# Nanobody edits at the interface with a DUF7674 protein

The target is a DUF7674 domain-containing protein from Streptosporangiaceae.

Target sequence: MTYEDVVDRFVQEVPEFTSVWREHVADNGEVLPHVLFWHVTTFVLDAHERGDQKLVERCLDFLERALQSADVRVRELVGTSFVYSVGPWDSAVRDFIGTWPPLLREQAAHDGWQATEPRNKMR

Starting nanobody, numbered sequentially: EVQLVESGGGLVQPGGSLTLSCAASGFTVSRYHMAWYRQAPGKKRELVAFIFIPGVPTYMDSVKGRFTISRDNAKNSVYLQMNSLRAEDTAVYYCAAIDPRTGDASWGQGTLVTVSS

Predicted starting complex, target first:
């Protein structure tokens, strides 16, 4: 998995994302991988909110494999445009991130995710 | 209250340079994706440059190699360095703060850049 093929691989494995990809290309005239992977964030969060757990799992399984890429640009793409965009420091996503595969969850922890509610949010 | 104030626009000749600044208040720029958009008369607003929370930039091909987006967390500000300016870069430039989870954007008032001989 390389930076040059990661978007195509994602759309192939998650064909439900095709409409988002098509709109992105129509709006920008080109693929901008970091912007598109930020849209993967909103796509996954929306799927989670409507309870589409199989879609969420397929997306997260892909992103977990992408974090194992030998290409540092792929790992950076996932860590910055997806993981950081979820907002790991926010309690609203704390339980959701707790269900993530281990590399994604570890990346979220480096970015402020806490498995339990922080003391400063206690009443 | 979230506010974005752009500055640094002006009249410049083709091939010239300008630096746009975006001062943020009411929020911390390090927790938002930040972007510059532009709108020429009679055209829709278009993305110019996007900088993600940890500082990874992305650019439209039309400005790649000529424009540089940067963020200064200590000054709570974002910048757009524009070099090798062309007439087609003439537009009102807007700074945007974008909630990374919802995609909701807060916009500044804009700063005009005119590239003219």
């Amino acid at each position: 998995m390389t930076y040059e093929d990661v978007v195509d691989r994602f759309v192939q494995e998650v064909p439900e994302f095709t409409s988002v990809w098509r709109e992105h290309v129509a709006d920008n005239g080109e693929v901008l991988p970091h912007v598109l992977f930020w849209h993967v964030t909103t796509f996954v969060l929306d799927a989670h909110e409507r309870g589409d757990q199989k879609l969420v799992e397929r997306c997260l399984d892909f992103l977990e494999r992408a974090l194992q890429s030998a290409d540092v640009r792929v790992r950076e793409l996932v860590g910055t445009s997806f993981v950081y965009s979820v907002g790991p420091w926010d309690s609203a996503v704390r339980d959701f991130i707790g269900t993530w595969p281990p590399l994604l969850r570890e990346q979220a922890a480096h970015d402020g995710w806490q498995a339990t509610e922080p003391r400063n949010k206690m009443r | 209250e979230v506010q974005l104030v752009e500055s640094g626009g002006g009249l410049v000749q083709p091939g010239g340079s300008l630096t746009l600044s975006c001062a943020a208040s009411g929020f911390t720029v390090s927790r938002y994706h930040m972007a510059w958009y532009r709108q020429a008369p009679g055209k829709k607003r278009e993305l110019v440059a996007f900088i993600f929370i940890p500082g990874v930039p992305t650019y439209m091909d039309s400005v790649k190699g000529r424009f540089t987006i940067s963020r200064d967390n200590a000054k709570n500000s974002v910048y757009l360095q524009m070099n090798s300016l062309r007439a087609e870069d003439t537009a009102v430039y807007y700074c945007a703060a974008i909630d990374p989870r919802t995609g909701d954007a807060s916009w500044g008032q804009g700063t005009l850049v005119t590239v003219s001989s």

All structures and binding effects described here are computed, not measured.

## CDR2 and the target surface around H34

The first mutant carries Y59L in CDR2, where the tyrosine only grazes target L32. Set against the parent sequence, it is predicted to bind more weakly. No reliable pose emerges, and so marginal a contact does not explain the loss. Y59 stays.

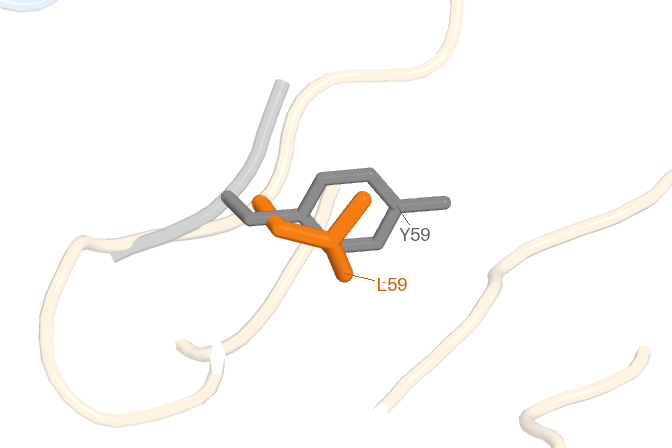
Y59L overlaid on the parent pose, with the old side chain gray and the new one orange; target residues, otherwise blue, are too distant to appear. The close-ups each come from a single predicted structure, whose polar contacts are dashed; the text follows the consensus of the predictions, so the two can differ.

V56F replaces a CDR2 valine that rests against target H34, E76 and T80. This mutant probably binds the target better, according to the prediction. The phenylalanine contacts H34 and E76, and its ring may cover this helical surface more fully. V56F joins the parent sequence.

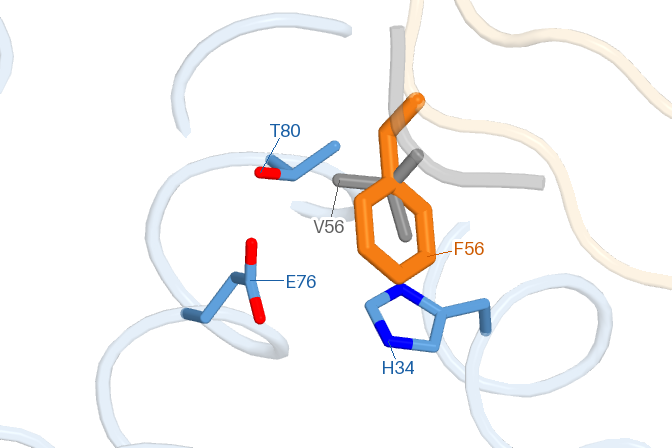
V56F with target H34, E76 and T80.

F50P removes a CDR2 ring that lies against target V35 and W38. Modelled with the target, the mutant seems a far weaker binder, and F50 is kept. It cannot be placed with confidence. Proline likely gives up hydrophobic contact and may also distort the nanobody strand.

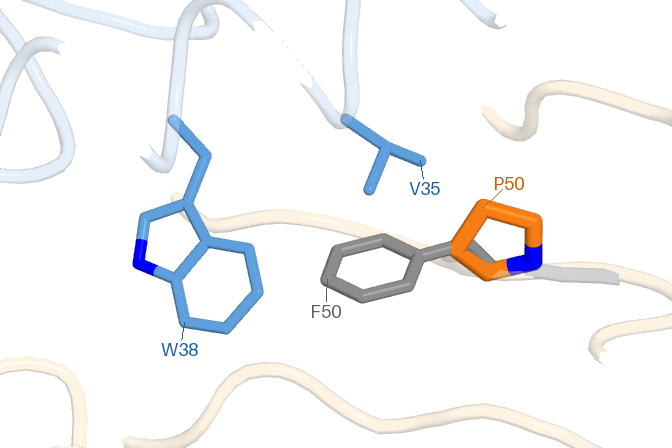
F50P overlaid on the parent pose, with target V35 and W38.

F56W enlarges the ring that meets target H34 and E76. In the model, this looks like a much worse binder than the parent sequence, which keeps F56. The mutant has no dependable pose, perhaps because the fused rings of tryptophan are too bulky for the site.

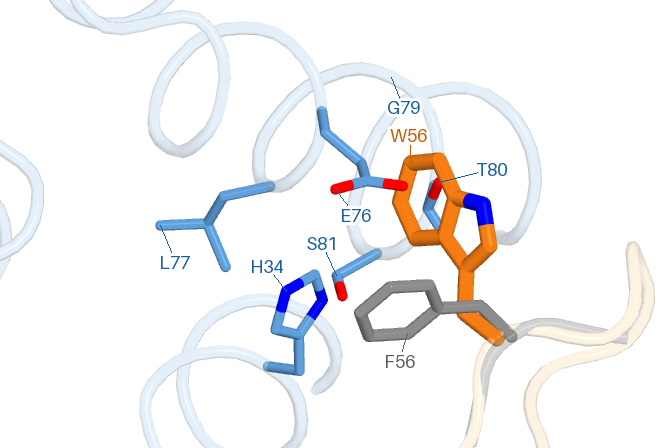
F56W overlaid on the parent pose, with target residues including H34, E76 and T80.

T58E alters a CDR2 threonine that only brushes target V35. The mutant is predicted to be a far stronger binder and becomes the parent sequence. Glutamate lies along target L32, P33 and H34 and hydrogen-bonds to the backbone of H34 and V35. Its carboxylate probably reaches amide groups left unpaired at the start of a helix, a favorable setting for negative charge.

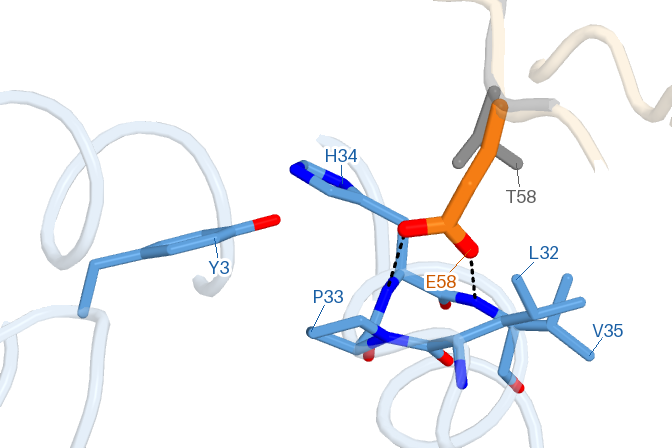
T58E with target Y3, L32, P33, H34 and V35.

## CDR3 and the contacts around target W38 and Y84

R101L replaces a CDR3 arginine that contacts target L45, V86, D90 and V93, with a hydrogen bond to the V86 backbone and a salt bridge to D90. Engineered into the parent sequence, the edit greatly loosens predicted binding and is dropped. No trustworthy pose is found. Leucine could suit the nonpolar neighbors, so the likely problem is its inability to make either polar interaction.

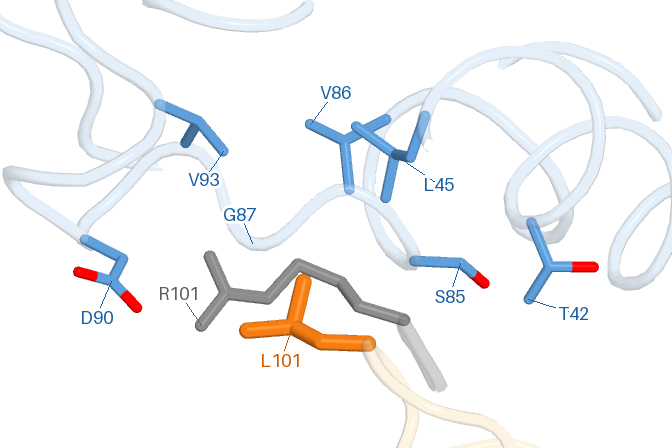
R101L with target residues including L45, V86, D90 and V93.

F50Y adds a hydroxyl to the CDR2 ring beside target V35 and W38. Compared with the parent sequence, the mutant is computed to bind more weakly, so F50 remains. Tyrosine keeps both contacts, but binder F52 loses touch with target T80 and S81. Making room for the hydroxyl may shift the neighboring part of CDR2.

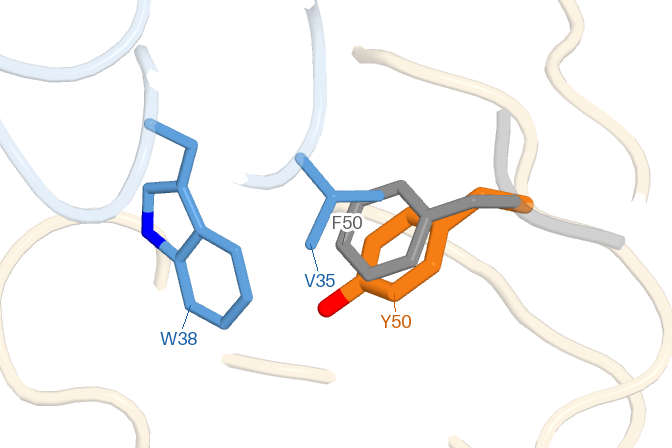
F50Y with target V35 and W38.

R101Q puts a neutral amide in place of the arginine paired with target D90. The mutant is expected to bind about equally well, and R101 is retained. Glutamine contacts target L45 and V86 and hydrogen-bonds to both D90 and the V86 backbone. Taken with R101L, this suggests that hydrogen bonding matters more here than positive charge.

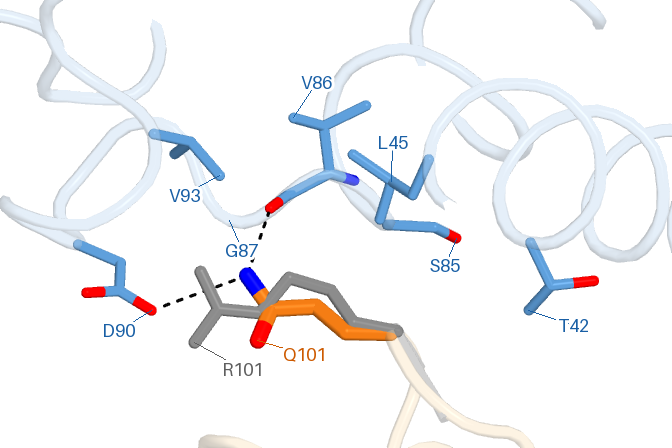
R101Q with target residues including L45, V86 and D90.

I53W changes a CDR2 isoleucine seated against target Y84 and W89. In the modelled complex, the mutant appears to be a much weaker binder, and it is set aside. The new tryptophan keeps Y84 but loses W89, while binder F52 gains contact with target W38. The indole may be too large to settle against both aromatic residues.

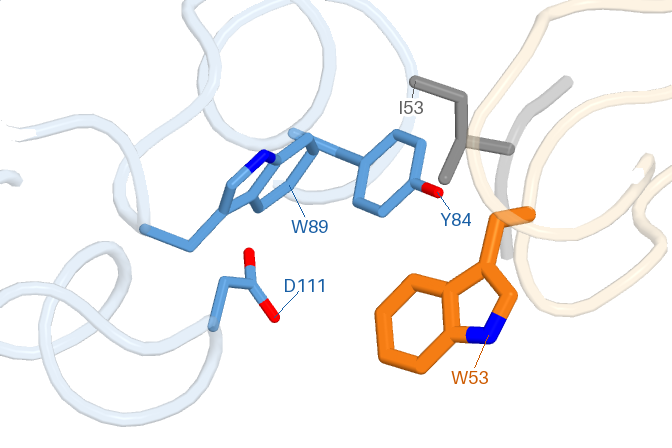
I53W with target Y84, W89 and D111.

F56V restores the starting valine where phenylalanine now touches target H34, E76 and T80. By prediction, it looks like a far worse binder than the parent sequence, so F56 stays. Valine reaches only T80, and binder F52 trades target T80 for W38. A ring seems necessary to span this patch in the current pose.

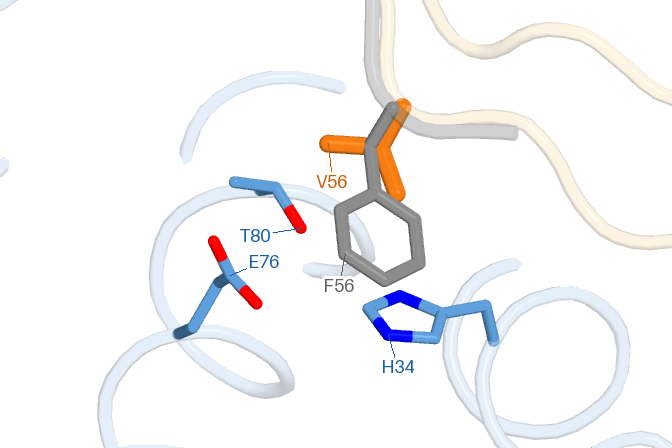
F56V with target H34, E76 and T80.

D99S removes a CDR3 charge that makes only glancing contact with target W38. The mutant is no different from the parent sequence in computed binding and is not adopted. Serine is just as peripheral, suggesting that neither side chain contributes much to the interface.

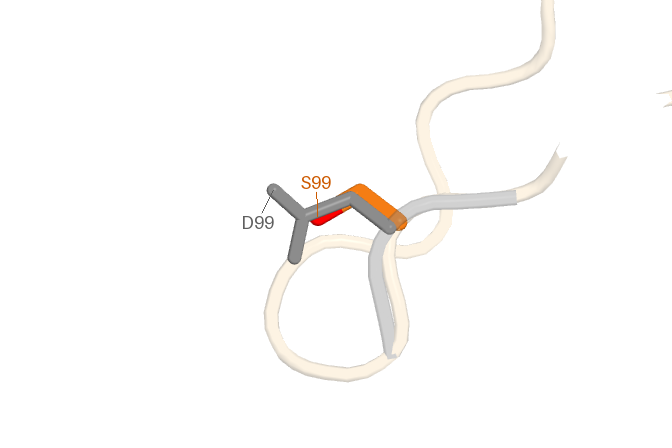
D99S, with no target residue near enough to be drawn.

## CDR2 along the target helices

P54N replaces a CDR2 proline that leans on target T80 and Y84. Introduced into the parent sequence, the edit greatly tightens predicted binding and is carried forward. Asparagine preserves both contacts and adds a hydrogen bond to T80. Elsewhere, binder F52 gains target W38, and binder R101 loses its packing against target V86. The new hydrogen bond plausibly drives the gain, although a freer backbone may also help.

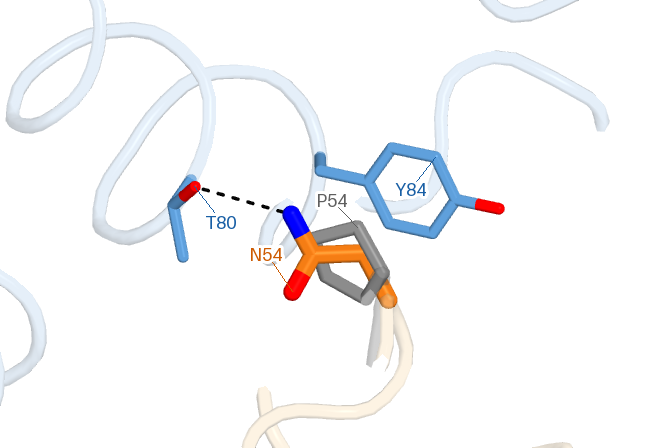
P54N with target T80 and Y84.

F56Y adds a hydroxyl to the ring covering target H34, E76 and T80. Mutant and parent sequence are predicted to bind about the same, and F56 is kept. Tyrosine meets the same residues, so the shared six-membered ring appears to be what counts.

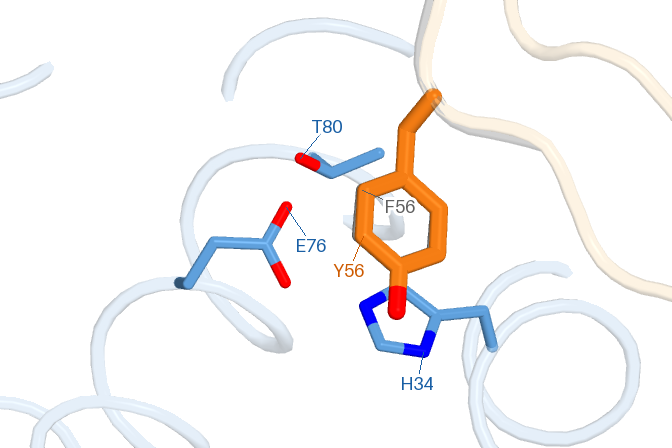
F56Y with target H34, E76 and T80.

E58T reverts the glutamate that contacts target L32 and H34 and bonds to the backbone of H34 and V35. The mutant probably binds worse, the model indicates, and is discarded. Threonine only skims H34 and V35, and binder F52 loses target V35. The shorter side chain presumably cannot reach the backbone amides.

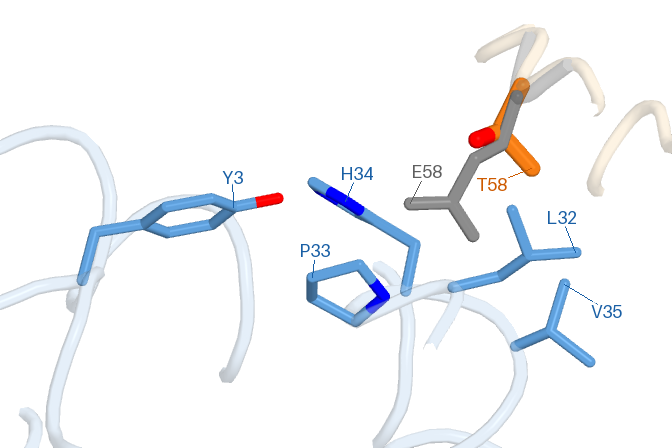
E58T with target Y3, L32, P33, H34 and V35.

E58R reverses the charge facing the same stretch of target backbone. Modelled with the target, this mutant is seemingly a far weaker binder, and E58 stays. No reliable pose results. Arginine is bulky and donates hydrogen bonds, which likely mismatches a site calling for an acceptor.

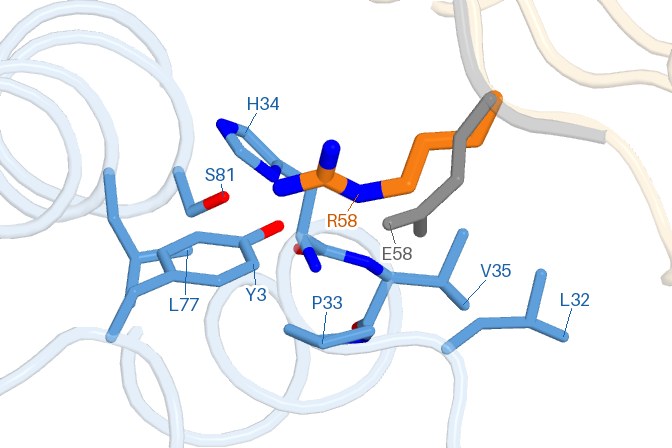
E58R overlaid on the parent pose, with target residues including L32, H34 and V35.

E58D shortens the side chain bonded to target H34 and V35 by one methylene while keeping its charge. In the prediction, it looks like a worse binder than the parent sequence, which retains E58. Aspartate merely grazes target L32, H34 and V35 without the hydrogen bonds, and binder H33 loses its packing against target S85. Negative charge apparently needs the reach of glutamate to be effective.

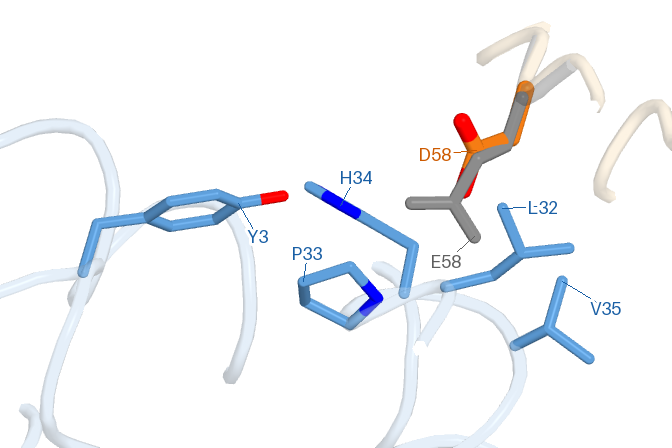
E58D with target Y3, L32, P33, H34 and V35.

I53V trims the side chain next to target Y84 and W89. The mutant is essentially no different from the parent sequence in expected binding, and I53 remains. Valine holds Y84 but not W89. Because this loss is tolerated, the penalty for I53W more likely comes from bulk than from the missing W89 contact.

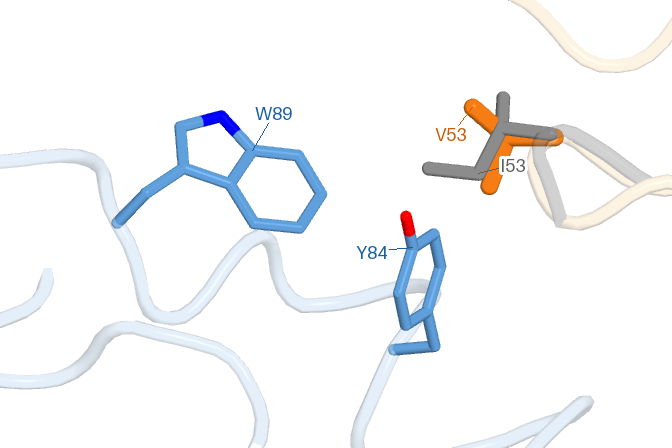
I53V with target Y84 and W89.

## The interface as a whole

The best design combines P54N, V56F and T58E, all in CDR2. It is predicted to bind far better than the starting nanobody, and its interface is modelled with confidence.

Final sequence: EVQLVESGGGLVQPGGSLTLSCAASGFTVSRYHMAWYRQAPGKKRELVAFIFINGFPEYMDSVKGRFTISRDNAKNSVYLQMNSLRAEDTAVYYCAAIDPRTGDASWGQGTLVTVSS

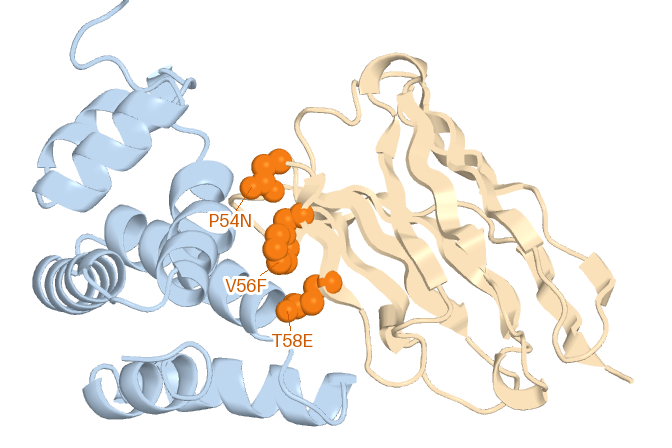
The final complex, with the target pale blue, the binder pale orange and side chains that differ from the start as orange spheres.

The predictions favor a binder that pairs well-placed hydrogen bonds with nonpolar side chains of the proper size. In CDR2, this means glutamate at 58 to reach the backbone of target H34 and V35, asparagine at 54 to bond with target T80, and phenylalanine or tyrosine at 56 to cover target H34, E76 and T80. Position 50 prefers phenylalanine against target V35 and W38, and position 53 a compact branched residue against target Y84. In CDR3, position 101 suits a long hydrogen-bond donor, arginine or glutamine, for target D90 and the V86 backbone. Binder H33, F52, I98 and P100 also surround target W38, although no mutant tests them.

The predictions disfavor tryptophan at binder positions 53 and 56, valine at 56, proline or tyrosine at 50, leucine at 59 or 101, and a shorter or positively charged side chain at 58.